A nanobody against a Streptomyces HEPN domain protein

Our target is a SAV-6107-like HEPN domain-containing protein from Streptomyces, possibly just one domain of it: MDHEHWLRGQRLEACRALLAAYDEYAIAASMLTRALEREVEGSRDIGHAFGQAVSAFRNAYWQVRLVGSADVREHASRLRRHFEDHKDCVDQWLDAVLSMQGATIASARAEEERLRVQLGELHDAFMETASRAVSERPANA

Our starting binder is a nanobody of 114 residues: DVQLQESGGGLVQAGGSLRLSCAASGSISSLSSVGWWRQAPGKEREFVARISKKGETLLADSVKGRFTISIDSAENTLALQMNRLKPEDTAVYYCFALKYAFYWGQGTQVTVSS

This is the structural model for those sequences.
């Protein structure tokens, strides 16, 4: 198995893993924000799933950094930055509910929606970039 | 997971003081928020105080000016200093932490007699 065949396999797997980790994060974040919409503390299981999804996304991101092409790494980096912004916003919403700060709850809720839409757009852009990178043939390999 | 253990509760006369402590498994500085809730018999839980990740303190209006919240980084503990205690402060006090999820201790009883 030559180096280019091996590297293409590693790149495919890294991209697949990041997309899967994004999907799990989106599900976990949705479950947590639905609880926060009702201004309840949310279940411990929902919170643990959210924390696990955050860790999994970060780990998958580093795999893309290790083996991804420049274009794939660039799109993954944009996705990672918006992921961190969204995760920080959810954390702020959690703290505001716990601390019973109504104005902060309202602003965090609105910002989460905005960031969630942006994050979805970057996820779609990464998927397109990853699809192109996987389907391209190496020149004169 | 974060594990939390409260201590320092007890019986005290109105006007008196108590200091509650909360020990955490792992670094308190790694937490998004740490603080205290309380629950009086027959009532819902009530927010008391917290310190944010940035070190900002927030106290409930009912305890502002009487309670002080602090972190001892060397001991890895969260503390609640309660002064000028009133019978209305009688409750089980729970330490809480936020790190991706909510964590609660088992609680410590504070009873303020008139």
């Amino acid at each position: 198995m030559d180096h280019e065949h091996w590297l293409r396999g590693q790149r495919l797997e890294a991209c697949r893993a990041l997309l899967a980790a994004y999907d799990e994060y989106a599900i976990a974040a949705s479950m947590l924000t639905r609880a926060l919409e009702r201004e309840v503390e949310g279940s411990r299981d929902i919170g643990h799933a959210f924390g696990q999804a955050v860790s999994a996304f970060r780990n998958a991101y580093w795999q893309v950094r290790l083996v991804g092409s420049a274009d794939v790494r660039e799109h993954a980096s944009r996705l990672r930055r918006h992921f961190e912004d969204h995760k920080d916003c959810v954390d702020q919403w959690l703290d505001a509910v716990l601390s019973m700060q109504g104005a902060t709850i309202a602003s965090a809720r609105a910002e989460e929606e905005r960031l969630r839409v942006q994050l979805g757009e970057l996820h779609d852009a990464f998927m397109e970039t990853a699809s192109r990178a996987v389907s391209e043939r190496p020149a004169n390999a | 997971d974060v594990q939390l253990q409260e201590s320092g509760g007890g019986l005290v006369q109105a006007g008196g003081s108590l200091r509650l402590s909360c020990a955490a498994s792992g670094s308190i500085s790694s937490l998004s928020s740490v603080g205290w809730w309380r629950q009086a018999p027959g009532k819902e839980r009530e927010f008391v105080a917290r310190i944010s990740k940035k070190g900002e303190t927030l106290l409930a209006d009912s305890v502002k000016g009487r309670f002080t919240i602090s972190i001892d980084s060397a001991e890895n503990t969260l503390a609640l200093q309660m002064n000028r205690l009133k019978p209305e402060d009688t409750a089980v006090y729970y330490c809480f932490a936020l790190k991706y999820a909510f964590y609660w201790g088992q609680g410590t009883q504070v009873t303020v007699s008139s």

Every structure and change in binding here is a computational prediction, and none has been measured. Residues are numbered sequentially along each chain, without an antibody numbering scheme.

The nanobody sits against a largely helical surface. Its S33, in CDR1, hydrogen-bonds to target D95, and its R50, in CDR2, forms a salt bridge with the same aspartate. Binder W37, F47, L58 and F96 cover the target's stretch from L98 to Q101, while CDR3 residues L98, Y100, A101 and F102 reach across the helices carrying target G47 and L94. Notice that each chain has its own L98. We compare each step with the baseline, the best design so far.

We begin with Y100→T in CDR3. The tyrosine lies against target G51, V54 and K87 and hydrogen-bonds to R58. Is the variant predicted to be the better binder? No, it is predicted to be worse. No reliable bound arrangement emerges, and threonine may be too short to span the surface the ring covers.

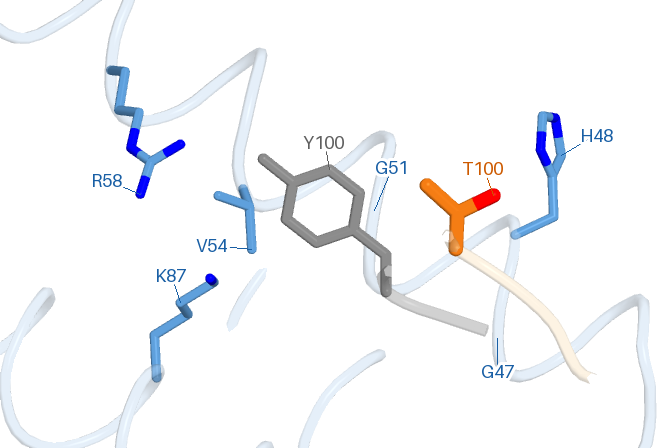
Y100→T is shown with the old side chain in gray, the new one in orange, and target G47, H48, G51, V54, R58 and K87 in blue. Dashes in these pictures mark polar contacts in a single prediction; only those that persist from model to model count as bonds in the text.

Y103→Q replaces a CDR3 tyrosine that has no consistent contact with the target. What do you expect for engagement? It is probably weaker. The variant cannot be placed with confidence, and the starting contacts do not explain why.

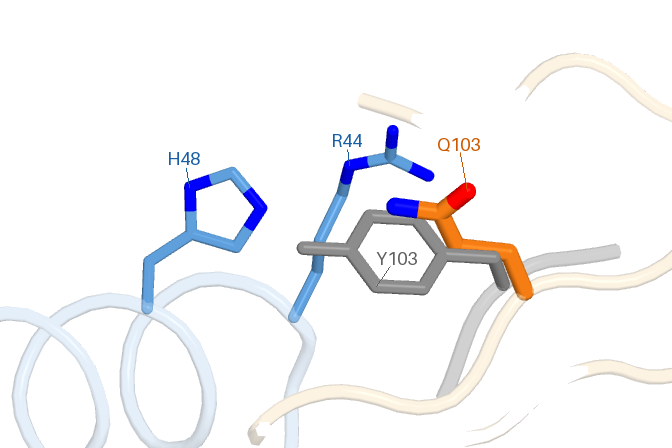
Y103→Q is shown near target R44 and H48.

S32→G removes a CDR1 side chain that only grazes target D91. Does this variant outperform the baseline? No, they are predicted to perform alike, so serine stays. Glycine makes no lasting contact, while binder Y100 picks up target F50. The serine seems to contribute little at this stage.

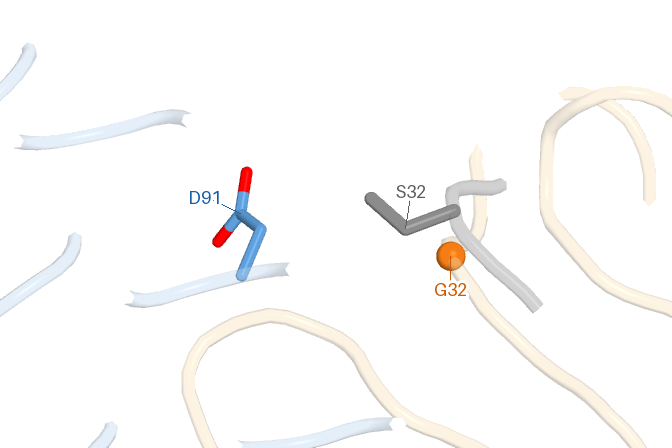
S32→G is shown beside target D91.

The binder's L98, in CDR3, rests on target L94 and D95. Suppose a colleague expects poorer binding from L98→Y. Would you agree? The prediction does, by a wide margin. There is no dependable model of the complex, but a rigid ring may be hard to fit against this helix.

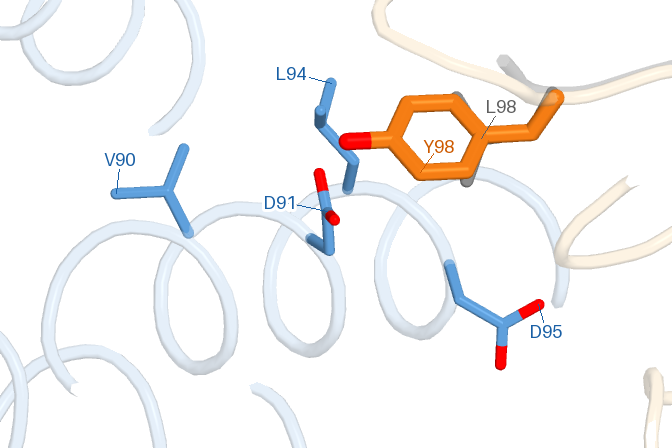
Binder L98→Y is laid onto the earlier design's pose, beside target V90, D91, L94 and D95.

Take the same leucine, still resting on target L94 and D95. Will L98→R let the binder engage more strongly? Yes, predicted binding improves, and this becomes the baseline. Arginine forms salt bridges with target D91 and D95, so the likely benefit is a flexible, positive side chain meeting an acidic patch. Elsewhere, binder S32 gains a hydrogen bond to target D91, S33 loses its bond to D95, and Y100 meets target F50.

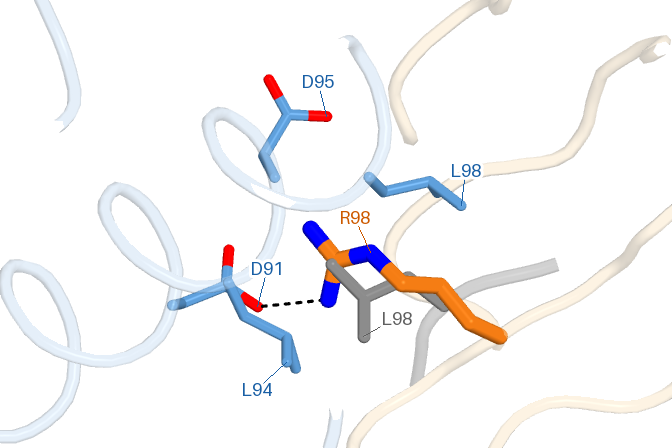
Binder L98→R is shown with target D91, L94, D95 and L98.

L31→F changes a CDR1 leucine that makes no regular contact with the target. Is this predicted to be the better binder? Yes, and we carry it forward. Phenylalanine makes no regular contact either, though binder R98 now touches target L98 and S32 loses its bond to target D91. An effect on loop shape is possible, but the contacts leave the gain unexplained.

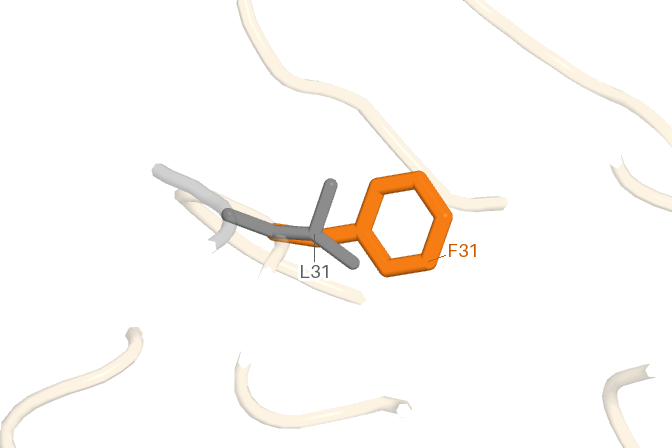
L31→F is shown with no target residue close enough to draw.

In this baseline, A101 of CDR3 nestles against target R44, G47 and H48. What does A101→N do to engagement? It probably weakens it greatly. Asparagine touches target H48 and hydrogen-bonds to its backbone, but gives up R44 and G47, and binder Y103 loses its hold on R44 and H48. The larger side chain seems to disturb a close fit, costing more than its new bond returns.

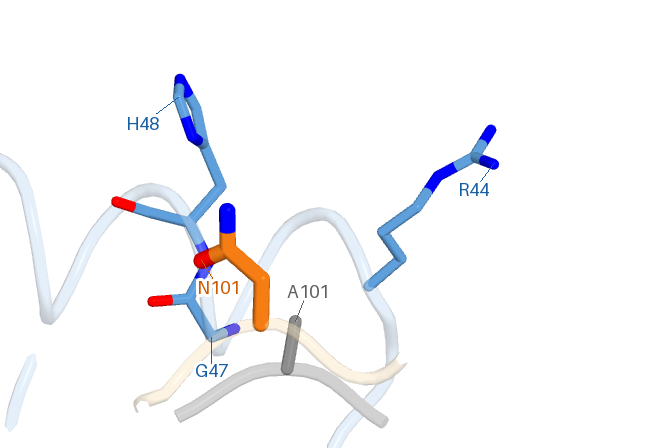
A101→N is shown with target R44, G47 and H48.

Binder Y103 now leans on target R44 and hydrogen-bonds to H48. Does Y103→W outperform the baseline? No, computed binding is about the same, and tyrosine stays. Tryptophan keeps the R44 contact without the hydrogen bond. Together with the earlier glutamine result, this suggests that an aromatic ring matters more here than that bond.

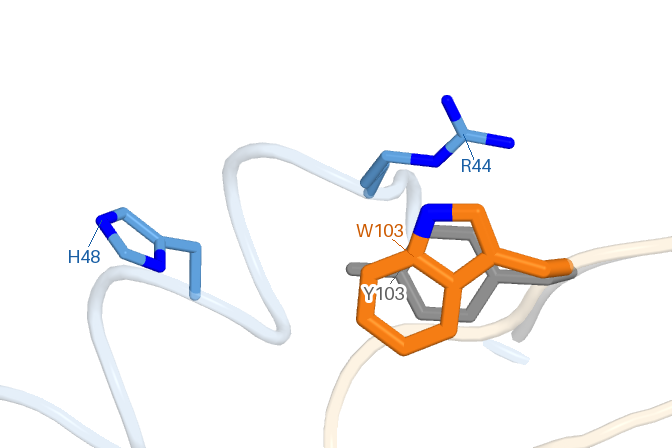
Y103→W is shown with target R44 and H48.

Binder Y100 currently spreads over target G47, F50, G51, D91 and L94. Is it true, as a colleague might claim, that Y100→L binds more poorly? Yes, far more poorly in the prediction, with no trustworthy placement on the target. Since threonine also falls short and leucine's hydrophobicity is not enough, the broad ring may suit the flat helix surface left by the glycines. Neither replacement separates the ring's role from the hydroxyl's.

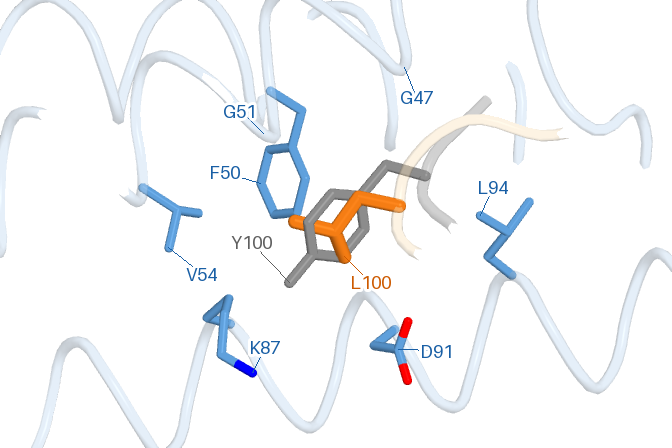
Y100→L is shown with target G47, F50, G51, V54, K87, D91 and L94.

F102, also in CDR3, contacts target E41, L94 and L98. Will F102→V let the binder engage more strongly? Yes, predicted engagement is much stronger, and valine joins the baseline. It keeps target E41 and L98 while letting go of L94, and the binder's framework W104 gains a hydrogen bond to E41. The smaller side chain plausibly lets its neighbours settle closer.

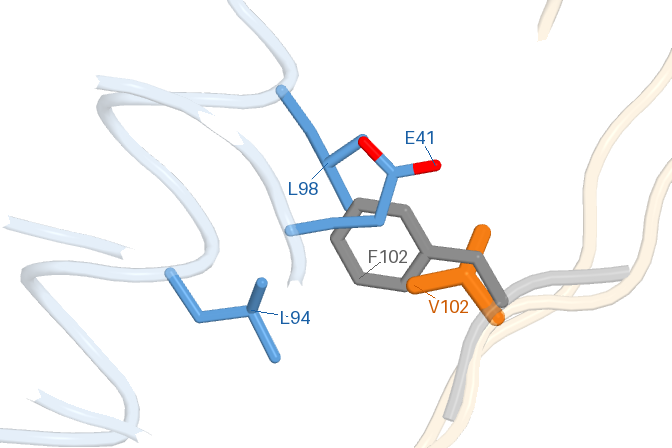
F102→V is shown with target E41, L94 and L98.

Binder R98 now pairs with target D91 and D95 and lies along L94, D95 and L98. Is R98→A predicted to be the better binder? No, it is predicted to be worse. Alanine only brushes the target leucines. Other contacts shift, including a restored bond from binder S33 to target D95, but apparently cannot make up for the lost salt bridges and packing.

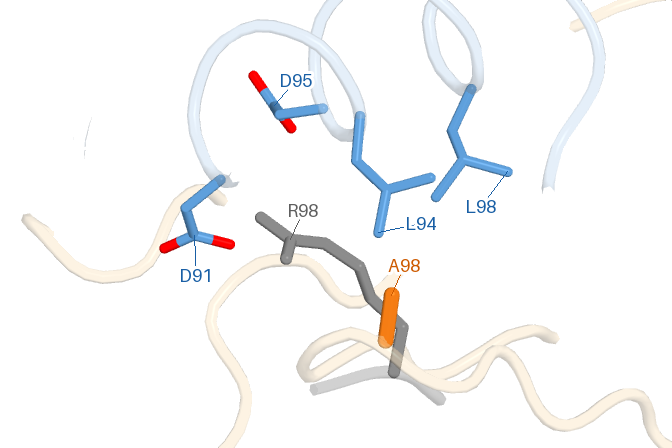
R98→A is shown with target D91, L94, D95 and L98.

R98→P replaces that same bridge to target D91 and D95. What follows for engagement? It is probably far weaker, and no convincing complex emerges. Proline removes the charge and restricts the backbone, which may distort CDR3.

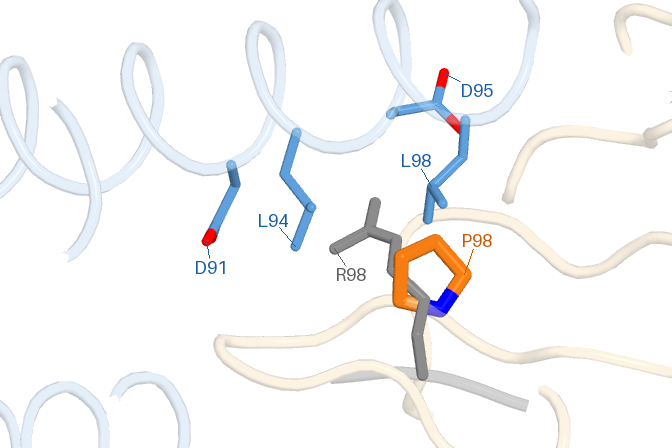
R98→P is shown near target D91, L94, D95 and L98.

R98→M puts a long, neutral chain where arginine meets the target's aspartates and leucines. Does it outperform the baseline? No, it is predicted to fall far short. Methionine still lies along target L94, D95 and L98 but forms no salt bridges, suggesting that packing alone is insufficient. The contacts do not explain why the loss is larger than with alanine.

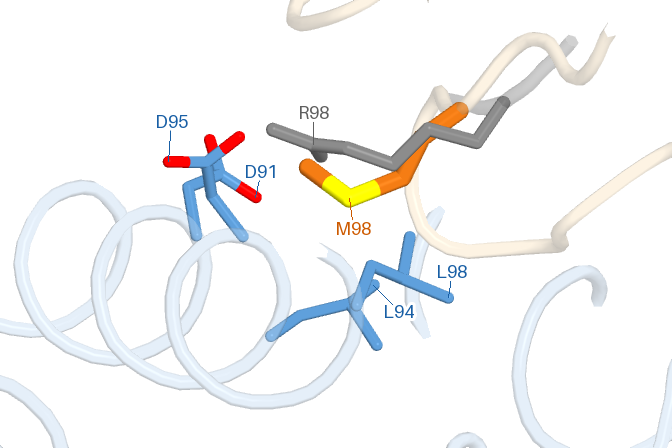
R98→M is shown beside target D91, L94, D95 and L98.

R98→K offers another positive side chain where arginine pairs with target D91 and D95. Would you side with a colleague who expects poorer binding? The prediction does, so arginine stays. Lysine keeps the packing and the salt bridge to D91, but not the one to D95. Arginine's broad guanidinium group seems better able to reach both.

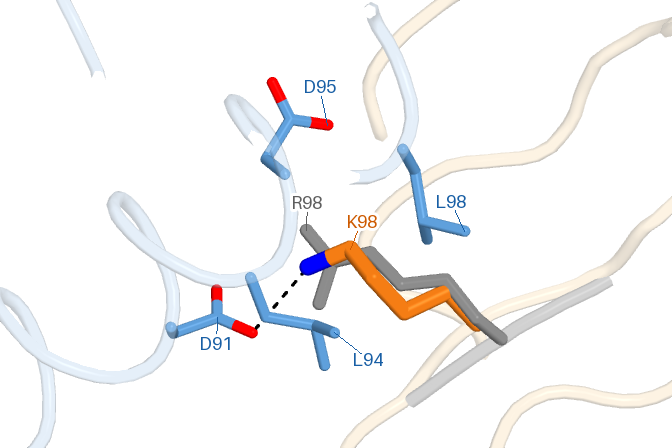
R98→K is shown with target D91, L94, D95 and L98.

Over in CDR2, R50 forms its own salt bridge with target D95. Will R50→L let the binder engage more strongly? No, predicted engagement is much weaker. Leucine merely skims target D95 and S99. Binder S33, F96 and R98 gain contacts, but the lost charge pairing likely outweighs them.

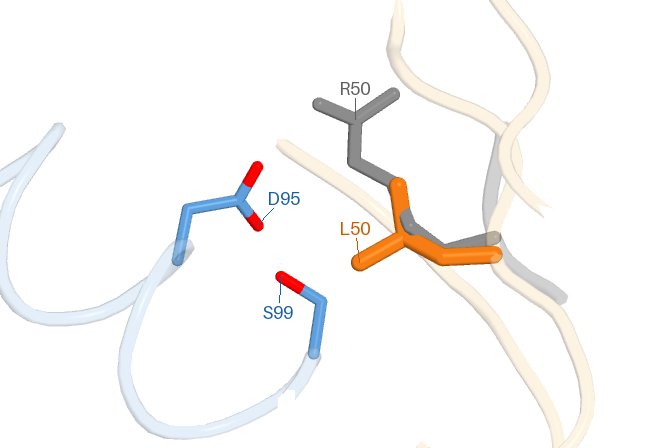
R50→L is shown with target D95 and S99.

The best design overall carries L31→F/L98→R/F102→V and is predicted to bind far better than the start, with a confidently modelled interface: DVQLQESGGGLVQAGGSLRLSCAASGSISSFSSVGWWRQAPGKEREFVARISKKGETLLADSVKGRFTISIDSAENTLALQMNRLKPEDTAVYYCFARKYAVYWGQGTQVTVSS

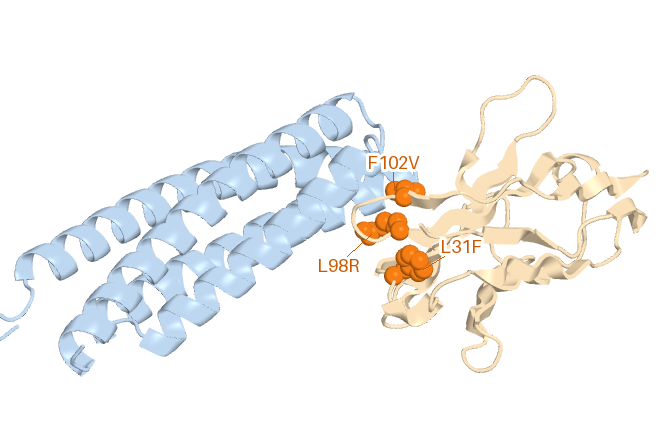
The whole final complex is shown with the target in pale blue, the binder in pale orange, and the side chains of L31→F/L98→R/F102→V as orange spheres.

So what does this target want from a binder? The predictions favor arginine at binder positions 50 and 98, facing the acidic patch of target D91 and D95. In CDR3 they also favor tyrosine at 100, a small alanine at 101, a compact valine at 102 and an aromatic ring at 103. Phenylalanine at 31 helps for reasons that remain unclear. Around these, binder W37, F47, L58 and W104 cover target L98 to Q101, and binder D1 pairs with target R44, although no step tests those positions.

The predictions argue against giving up either arginine, even for lysine at 98, against trading Y100 for a smaller nonaromatic residue, and against crowding position 101 with asparagine.